Scientist: The target is a PPIC-type PPIASE domain protein from Clostridia: MERKVLATINGREISNIDLDNAVKSMHPQQQMRFQSEEGKKRLLEDLVNQELFYLEAKDNKVDETEEFKALMEQVTINMLKQHALNQLFMAAMPTEEEAKAYYDEHQDEFKVDEMAKARHILIKAENEDEFAAAEARAKEIAEEIKAGEKTFEQAAIDYSDCPSNMQGGDLGLFGKGQMVPEFEEAVFSMNEGELSEPVKTSFGYHLIKVEERHKAGVSKFEEVKDEILGKLAQLKQLKAYEDKVAELREKYASAYTLND

The starting minibinder is: SRRARRARRRARRRARRVLREAGASDEIRALGEEIIDRMPDDRLPDAAFLIATLAVASRNPDVDLEAVRQGWQRWFSR

Modelled complex:
Amino acid sequence: MERKVLATINGREISNIDLDNAVKSMHPQQQMRFQSEEGKKRLLEDLVNQELFYLEAKDNKVDETEEFKALMEQVTINMLKQHALNQLFMAAMPTEEEAKAYYDEHQDEFKVDEMAKARHILIKAENEDEFAAAEARAKEIAEEIKAGEKTFEQAAIDYSDCPSNMQGGDLGLFGKGQMVPEFEEAVFSMNEGELSEPVKTSFGYHLIKVEERHKAGVSKFEEVKDEILGKLAQLKQLKAYEDKVAELREKYASAYTLND
Amino acid sequence: SRRARRARRRARRRARRVLREAGASDEIRALGEEIIDRMPDDRLPDAAFLIATLAVASRNPDVDLEAVRQGWQRWFSR
Repeated sequence: MERKVLATINGREISNIDLDNAVKSMHPQQQMRFQSEEGKKRLLEDLVNQELFYLEAKDNKVDETEEFKALMEQVTINMLKQHALNQLFMAAMPTEEEAKAYYDEHQDEFKVDEMAKARHILIKAENEDEFAAAEARAKEIAEEIKAGEKTFEQAAIDYSDCPSNMQGGDLGLFGKGQMVPEFEEAVFSMNEGELSEPVKTSFGYHLIKVEERHKAGVSKFEEVKDEILGKLAQLKQLKAYEDKVAELREKYASAYTLND
Repeated sequence: SRRARRARRRARRRARRVLREAGASDEIRALGEEIIDRMPDDRLPDAAFLIATLAVASRNPDVDLEAVRQGWQRWFSR
């Protein structure tokens, strides 16, 4: 963006770059208000108005008061502290090459277990007679689904005794070790879209529809790169800080006293 | 029994992990605790289906928590 002077107030310039920076400092929602020529003109007028307040403060010699000088000294001290820390932390930022080396050496940290997303229909049973009836009922429901008379989700709403029925039987995404062995064995032996035979658990009989199968594997570097960079940054910055504090305590040992 | 108490502690740990990972509210976490507390010893392993239901509900901000609670209460009203 080529610099263009939009206003001059007592020798100080306001440029198109100053307008752009002012817009960029705003919340994104507000930035749209200043995209039009009218919005930009209003913003320019506001910046000019702020300069007029600055001129009045200068005429009143506010910057020469002891009160203002004390504030500026504190600001200066705080900015120097922040600058020193920022320079230290920026120098400690990890590279993508370091992140890749970490990934290659720690692939176990990025392993993802086998997962499945499934729905179920439960026909509840508590005793031997109820289990026999539940199995027969589950088979009837399965035939309705296979015949296309109901979707699995609608059958869950209509027939399932599990509260998941309100969500079409949705059990979400789960891995091994989360469900009971009988249910888990059925799910992880099924393909996506498959409808199970009735599966017995201590609650009764289940019908299962597997919606997604996610294979075990190792996450790709690009999928975890930012996570690794963040982790390495924390580690490197902590070490840089500790090393630097030790250096500075030695360098300035005669400059400070800790009082009781 | 000691065996049953150990099984319930394991089920509670699993339920807490599942609901934490789902971002469950304090209210949903309390329902998860109640499920584990009230589940009979011989049916405790199948509490996993009720916990999964709560986890799905936690991921859906439009879900009606009162309807979830009522479905849970009906489950134990035999």

Colleague: All structures and outcomes here are computed predictions, untested by experiment.

Scientist: Where does the first trial, binder phenylalanine 49 to serine with alanine 57 to leucine, stand against the start?

Colleague: Far behind in predicted binding. Phe49, on helix 3, sits in a target pocket including Leu171, Met179 and Phe183, while Ala57 grazes the target's Gln167. Serine probably leaves that pocket empty, but the variant has no reliable placement.

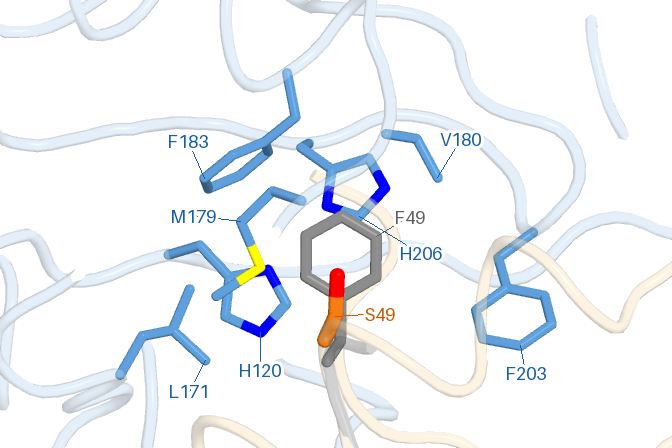
Phenylalanine 49 to serine, overlaid on the earlier pose, with the old side chain gray, the new orange, and target residues including Leu171, Met179 and Phe183 blue. Here and below, any dashes link polar atoms that lie close in one sampled model; only those that persist from model to model count as bonds in the text.

Scientist: What verdict would you give methionine 39 to valine with aspartate 46 to isoleucine?

Colleague: Unfavourable; predicted binding drops sharply. Loop residue Met39 and helix 3's Asp46 both touch the target's Phe203, and Asp46 hydrogen-bonds to it and Ser202. The branched replacements may fit poorly, though their contacts are uncertain.

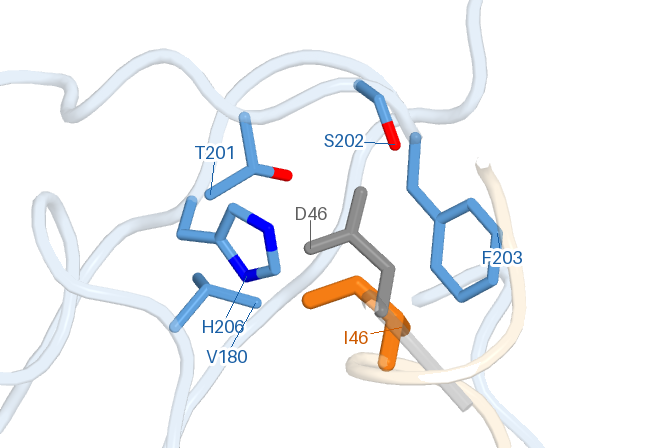
Aspartate 46 to isoleucine, overlaid on the earlier pose, beside target Ser202 and Phe203.

Scientist: With valine 56 to histidine and glycine 71 to tyrosine, does the binder hold on differently?

Colleague: Yes, its modelled hold is far weaker, with no settled pose. Val56 lies against the target's Gln167, Asp170 and Leu171, and Gly71, on helix 4, skims its Pro163. Either larger side chain could crowd the interface.

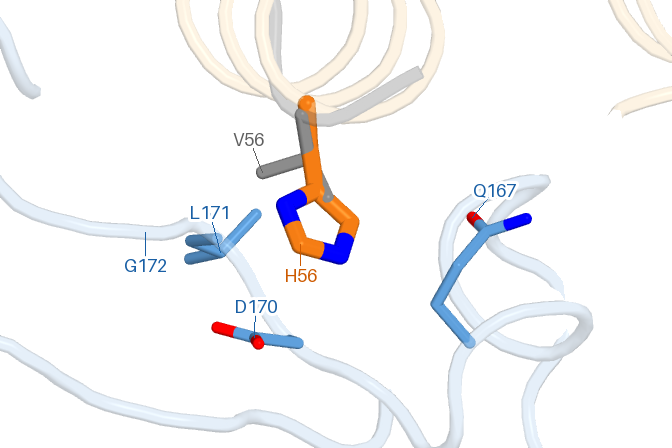
Valine 56 to histidine beside target Gln167, Asp170 and Leu171.

Scientist: Where does aspartate 46 to asparagine with tryptophan 72 to phenylalanine stand?

Colleague: Ahead in predicted binding, so it becomes the running best. Asn46 loses the aspartate's hydrogen bonds but still touches the target's Phe203. Phe72 rests against target Cys162 and Pro163, where tryptophan only brushed the proline. The smaller ring may fit better, though neither mutation is tested alone.

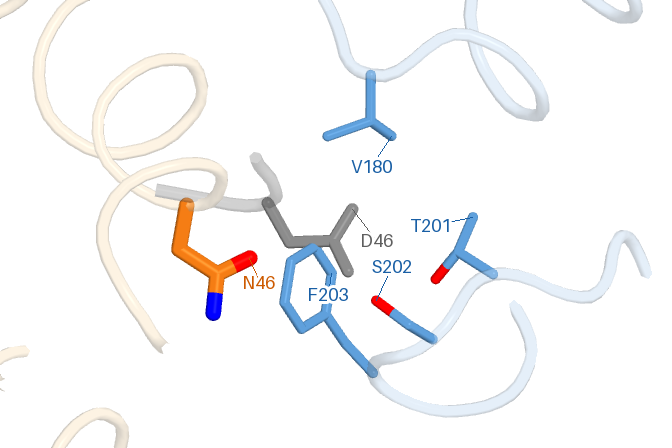
Aspartate 46 to asparagine beside target Ser202 and Phe203.

Scientist: Your verdict on aspartate 64 to valine with arginine 74 to phenylalanine?

Colleague: Unfavourable; computed binding falls steeply. Asp64, in a loop, and Arg74, on helix 4, scarcely reach the target's Met166 and Lys124, respectively. The variant cannot be placed reliably, and those slight contacts don't explain the loss.

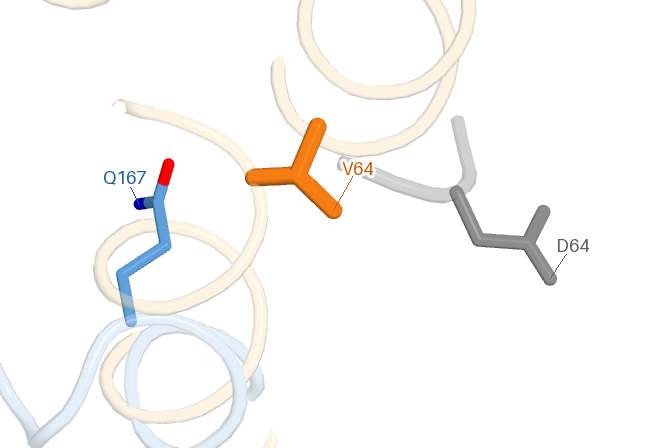
Aspartate 64 to valine, overlaid on the earlier pose, near target Gln167.

Scientist: Do arginine 43 to lysine, glycine 71 to glutamine and phenylalanine 72 to tryptophan change the hold?

Colleague: Yes, it is predicted to loosen greatly. Lys43 keeps the loop's salt bridge to target Glu126 but approaches the target's like-charged Lys124. Gln71 gains contact with target Pro163 and Met166, while Trp72 loses Cys162. Repulsion or added bulk could be responsible.

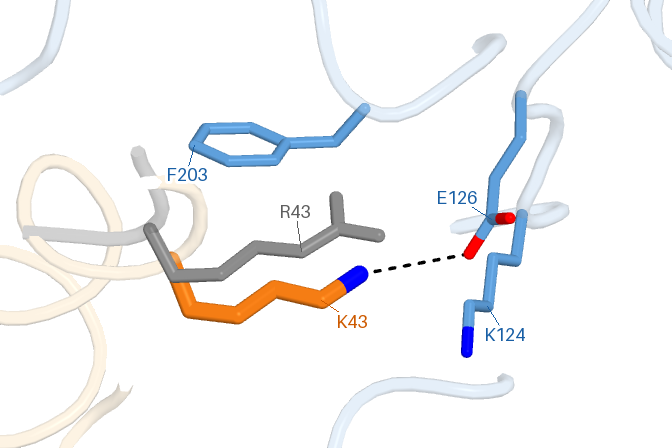
Arginine 43 to lysine beside target Lys124, Glu126 and Phe203.

Scientist: Where does arginine 14 to tyrosine with phenylalanine 49 to tyrosine stand against the running best?

Colleague: Far behind in the predictions. Tyr14, on helix 1, meets the target's Gln178 more fully than arginine does. Tyr49 stays in the pocket, trading target Leu171 for Phe203. Its hydroxyl may be unwelcome in such greasy surroundings.

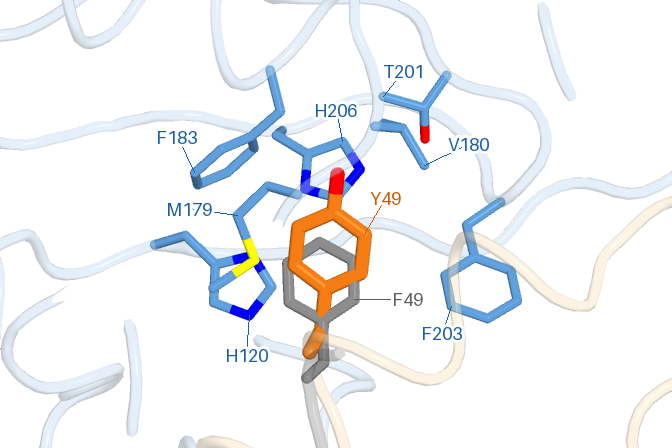
Phenylalanine 49 to tyrosine among target His120, Met179, Phe183 and His206.

Scientist: How would you judge arginine 43 to glutamate, alanine 52 to arginine and threonine 53 to methionine?

Colleague: Unfavourably; expected binding goes far down. Position 43 switches its salt bridge from target Glu126 to Lys124. Arg52 replaces a nonpolar contact with target Leu171 by hydrogen bonds to the backbone there and at Leu173. Met53 reaches target Cys162 and Leu171 but loses a backbone hydrogen bond to Gln167. The binder's Ala48 and Val63 also lose contacts, so the longer side chains may disturb its seating.

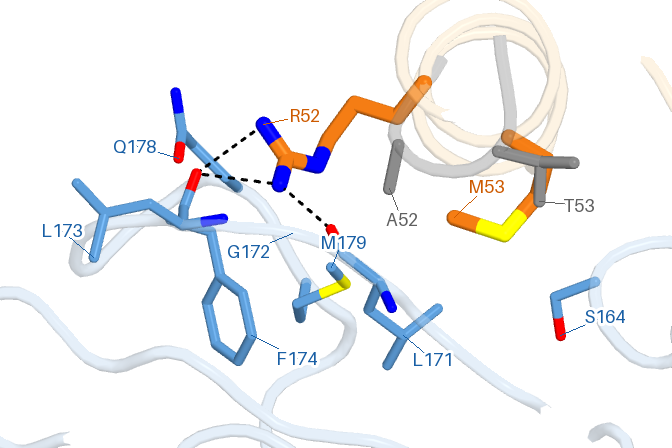
Threonine 53 to methionine and alanine 52 to arginine near target Ser164, Leu171 and Met179.

Scientist: If we swap in alanine 57 to asparagine and valine 68 to tyrosine, does the grip change?

Colleague: Yes, much of the predicted grip goes, leaving no dependable pose. Ala57 makes a backbone hydrogen bond with the target's Gln167, and Val68 leans on its Met166. Tyrosine may be too large for that spot.

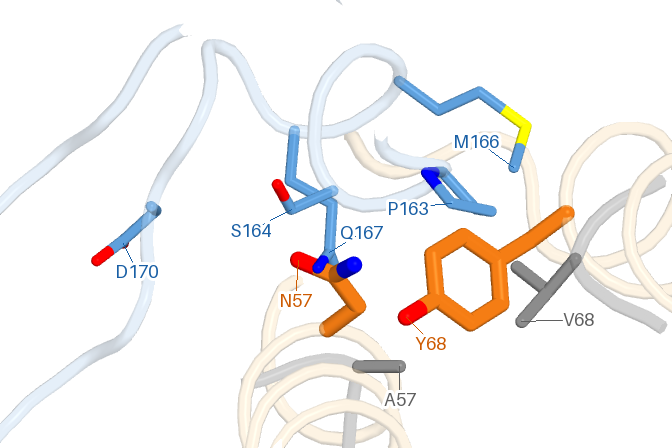
Valine 68 to tyrosine and alanine 57 to asparagine, overlaid on the earlier pose, near target Met166 and Gln167.

Scientist: Where do valine 68 to alanine, phenylalanine 72 to tyrosine and tryptophan 75 to tyrosine leave us?

Colleague: Far behind in modelled binding. These helix 4 residues together cover the target's Leu122, Cys162, Pro163, Met166 and Phe203. Making that face smaller and more polar may cost packing, but the new arrangement is uncertain.

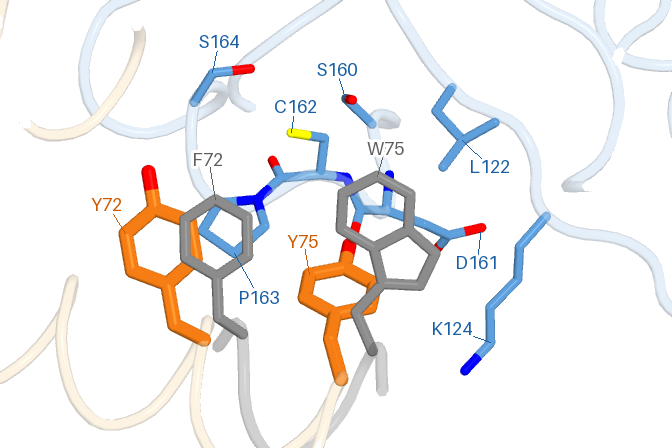
Tryptophan 75 to tyrosine and phenylalanine 72 to tyrosine, overlaid on the earlier pose, near target Leu122, Cys162 and Pro163.

Scientist: What is the verdict on valine 63 to asparagine with tryptophan 75 to arginine?

Colleague: Unfavourable; predicted binding plunges, with no clear docking position. Loop residue Val63 touches the target's Gln167, and Trp75 covers its largely nonpolar patch around Leu122 and Phe203. A charged arginine probably suits that patch poorly.

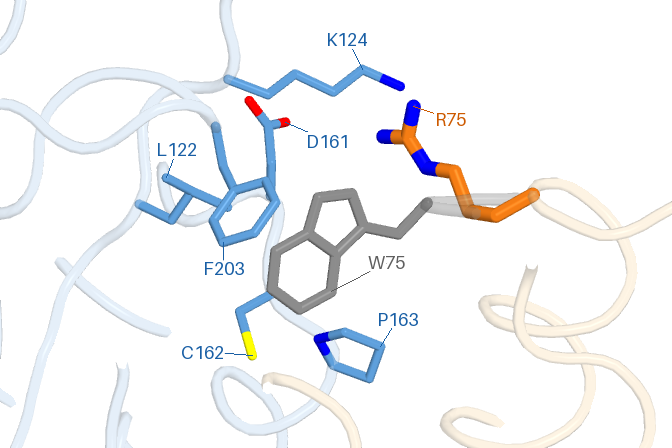
Tryptophan 75 to arginine, overlaid on the earlier pose, beside target Leu122, Pro163 and Phe203.

Scientist: Does the binder hold differently with threonine 53 to histidine and glycine 71 to serine?

Colleague: Yes, it is predicted to hold better, and both mutations carry forward. Threonine contacts the target's Ser164 and Gln167; histidine also reaches its Pro163 and Met166, hydrogen-bonding to the Pro163 backbone and to Gln167. Ser71 settles against that same proline. A polar ring plausibly suits this partly polar surface, though either mutation could drive the gain.

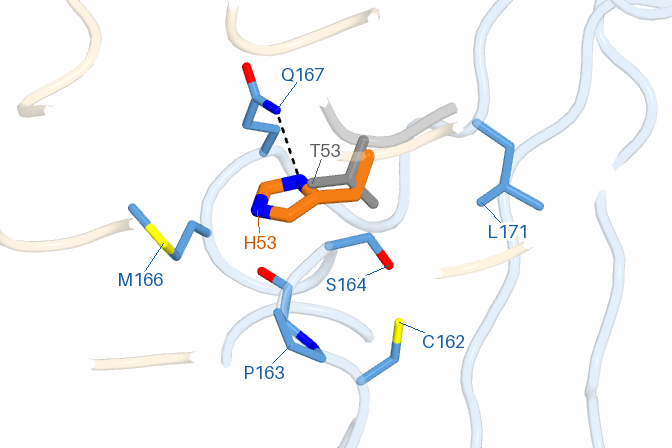
Threonine 53 to histidine beside target Pro163, Ser164, Met166 and Gln167.

Scientist: Where does phenylalanine 49 to methionine with alanine 67 to leucine stand?

Colleague: Far behind the running best in computed binding, without a trustworthy pose. Flexible methionine may fill the pocket less well than a flat ring. Ala67 only grazes the target's Met166, but leucine's bulk could also matter.

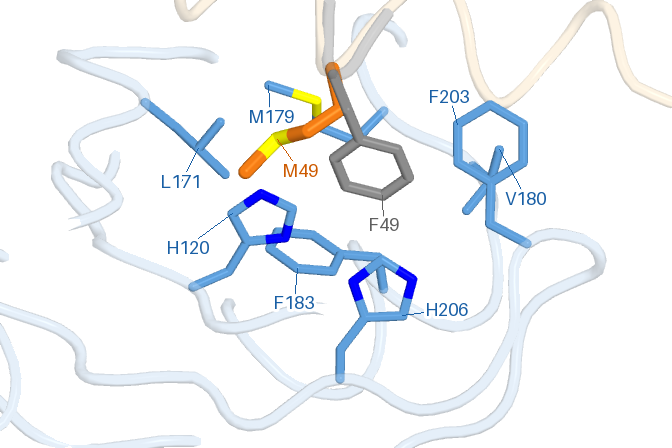
Phenylalanine 49 to methionine, overlaid on the earlier pose, among target His120, Leu171 and Phe183.

Scientist: Your verdict on phenylalanine 72 to tryptophan with tryptophan 75 to tyrosine?

Colleague: Unfavourable; modelled binding is much weaker. Trp72 nearly loses touch with the target's Pro163. Tyr75 keeps a backbone hydrogen bond to target Lys124 but gives up tryptophan's broad contact, including Leu122 and Phe203. That packing goes unreplaced, which may explain the drop.

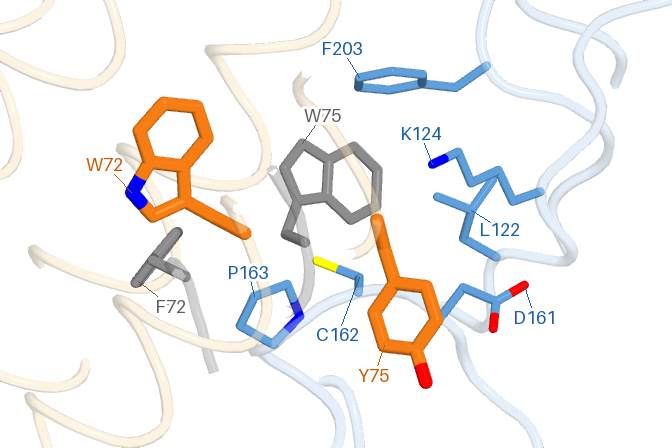
Tryptophan 75 to tyrosine and phenylalanine 72 to tryptophan near target Leu122, Lys124 and Pro163.

Scientist: With asparagine 46 to methionine, alanine 48 to serine and tryptophan 75 to tyrosine, does the hold change?

Colleague: Yes, the predicted hold improves, giving a new running best. Met46 gives up the hydrogen bonds that Asn46 has by now formed with target Thr201 and Ser202, and lies against the target's Leu122, Cys162 and Phe203. Ser48 keeps alanine's contact with target Met179, and Tyr75 retains only target Pro163. Methionine may compensate by covering surface that tryptophan vacates.

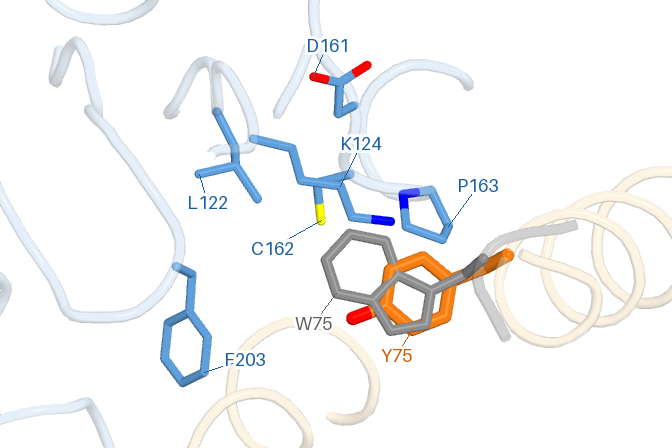
Tryptophan 75 to tyrosine near target Leu122, Cys162, Pro163 and Phe203.

Scientist: Where does arginine 43 to glutamine with alanine 67 to aspartate stand?

Colleague: About level in predicted binding, so neither is kept. Gln43 rests on the target's Phe203, which arginine only skims, and position 67 stays at the fringe of target Met166. Both sites seem peripheral here.

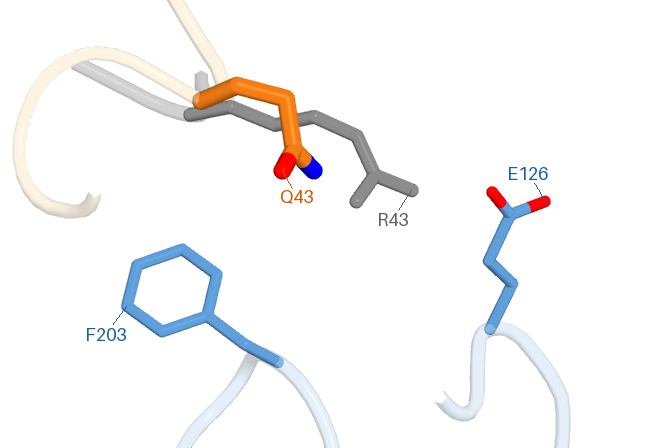
Arginine 43 to glutamine beside target Glu126 and Phe203.

Scientist: Which design is best overall?

Colleague: The one carrying Met46, Ser48, His53, Ser71, Phe72 and Tyr75, predicted to bind far better than the start, with a confidently modelled interface: SRRARRARRRARRRARRVLREAGASDEIRALGEEIIDRMPDDRLPMASFLIAHLAVASRNPDVDLEAVRQSFQRYFSR

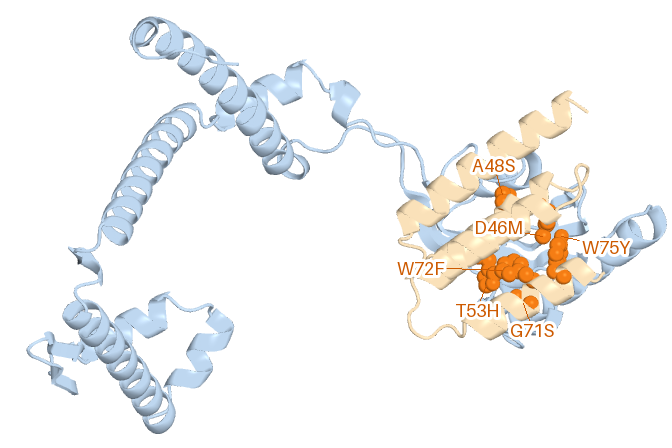
The final complex, with the target pale blue, the binder pale orange and side chains that differ from the start as orange spheres.

Scientist: What does this target want from a binder?

Colleague: The predictions favour a mostly nonpolar face on helices 3 and 4. On helix 3, Phe49 fills the target's pocket around Met179 and Phe183, Met46 covers its Leu122 and Phe203, and His53 hydrogen-bonds to its Pro163 and Gln167. Compact Ala52 and Val56 meet target Leu171. On helix 4, Val68 meets target Met166, while the rings of Phe72 and Tyr75 lie against target Pro163.

Every trial combines mutations, so individual roles are inferred. Still, the predictions favour avoiding replacements for Phe49, bulky residues at 52, 56, 68 or 71, tryptophan at 72, and removing Trp75 without covering the target's Leu122 patch another way.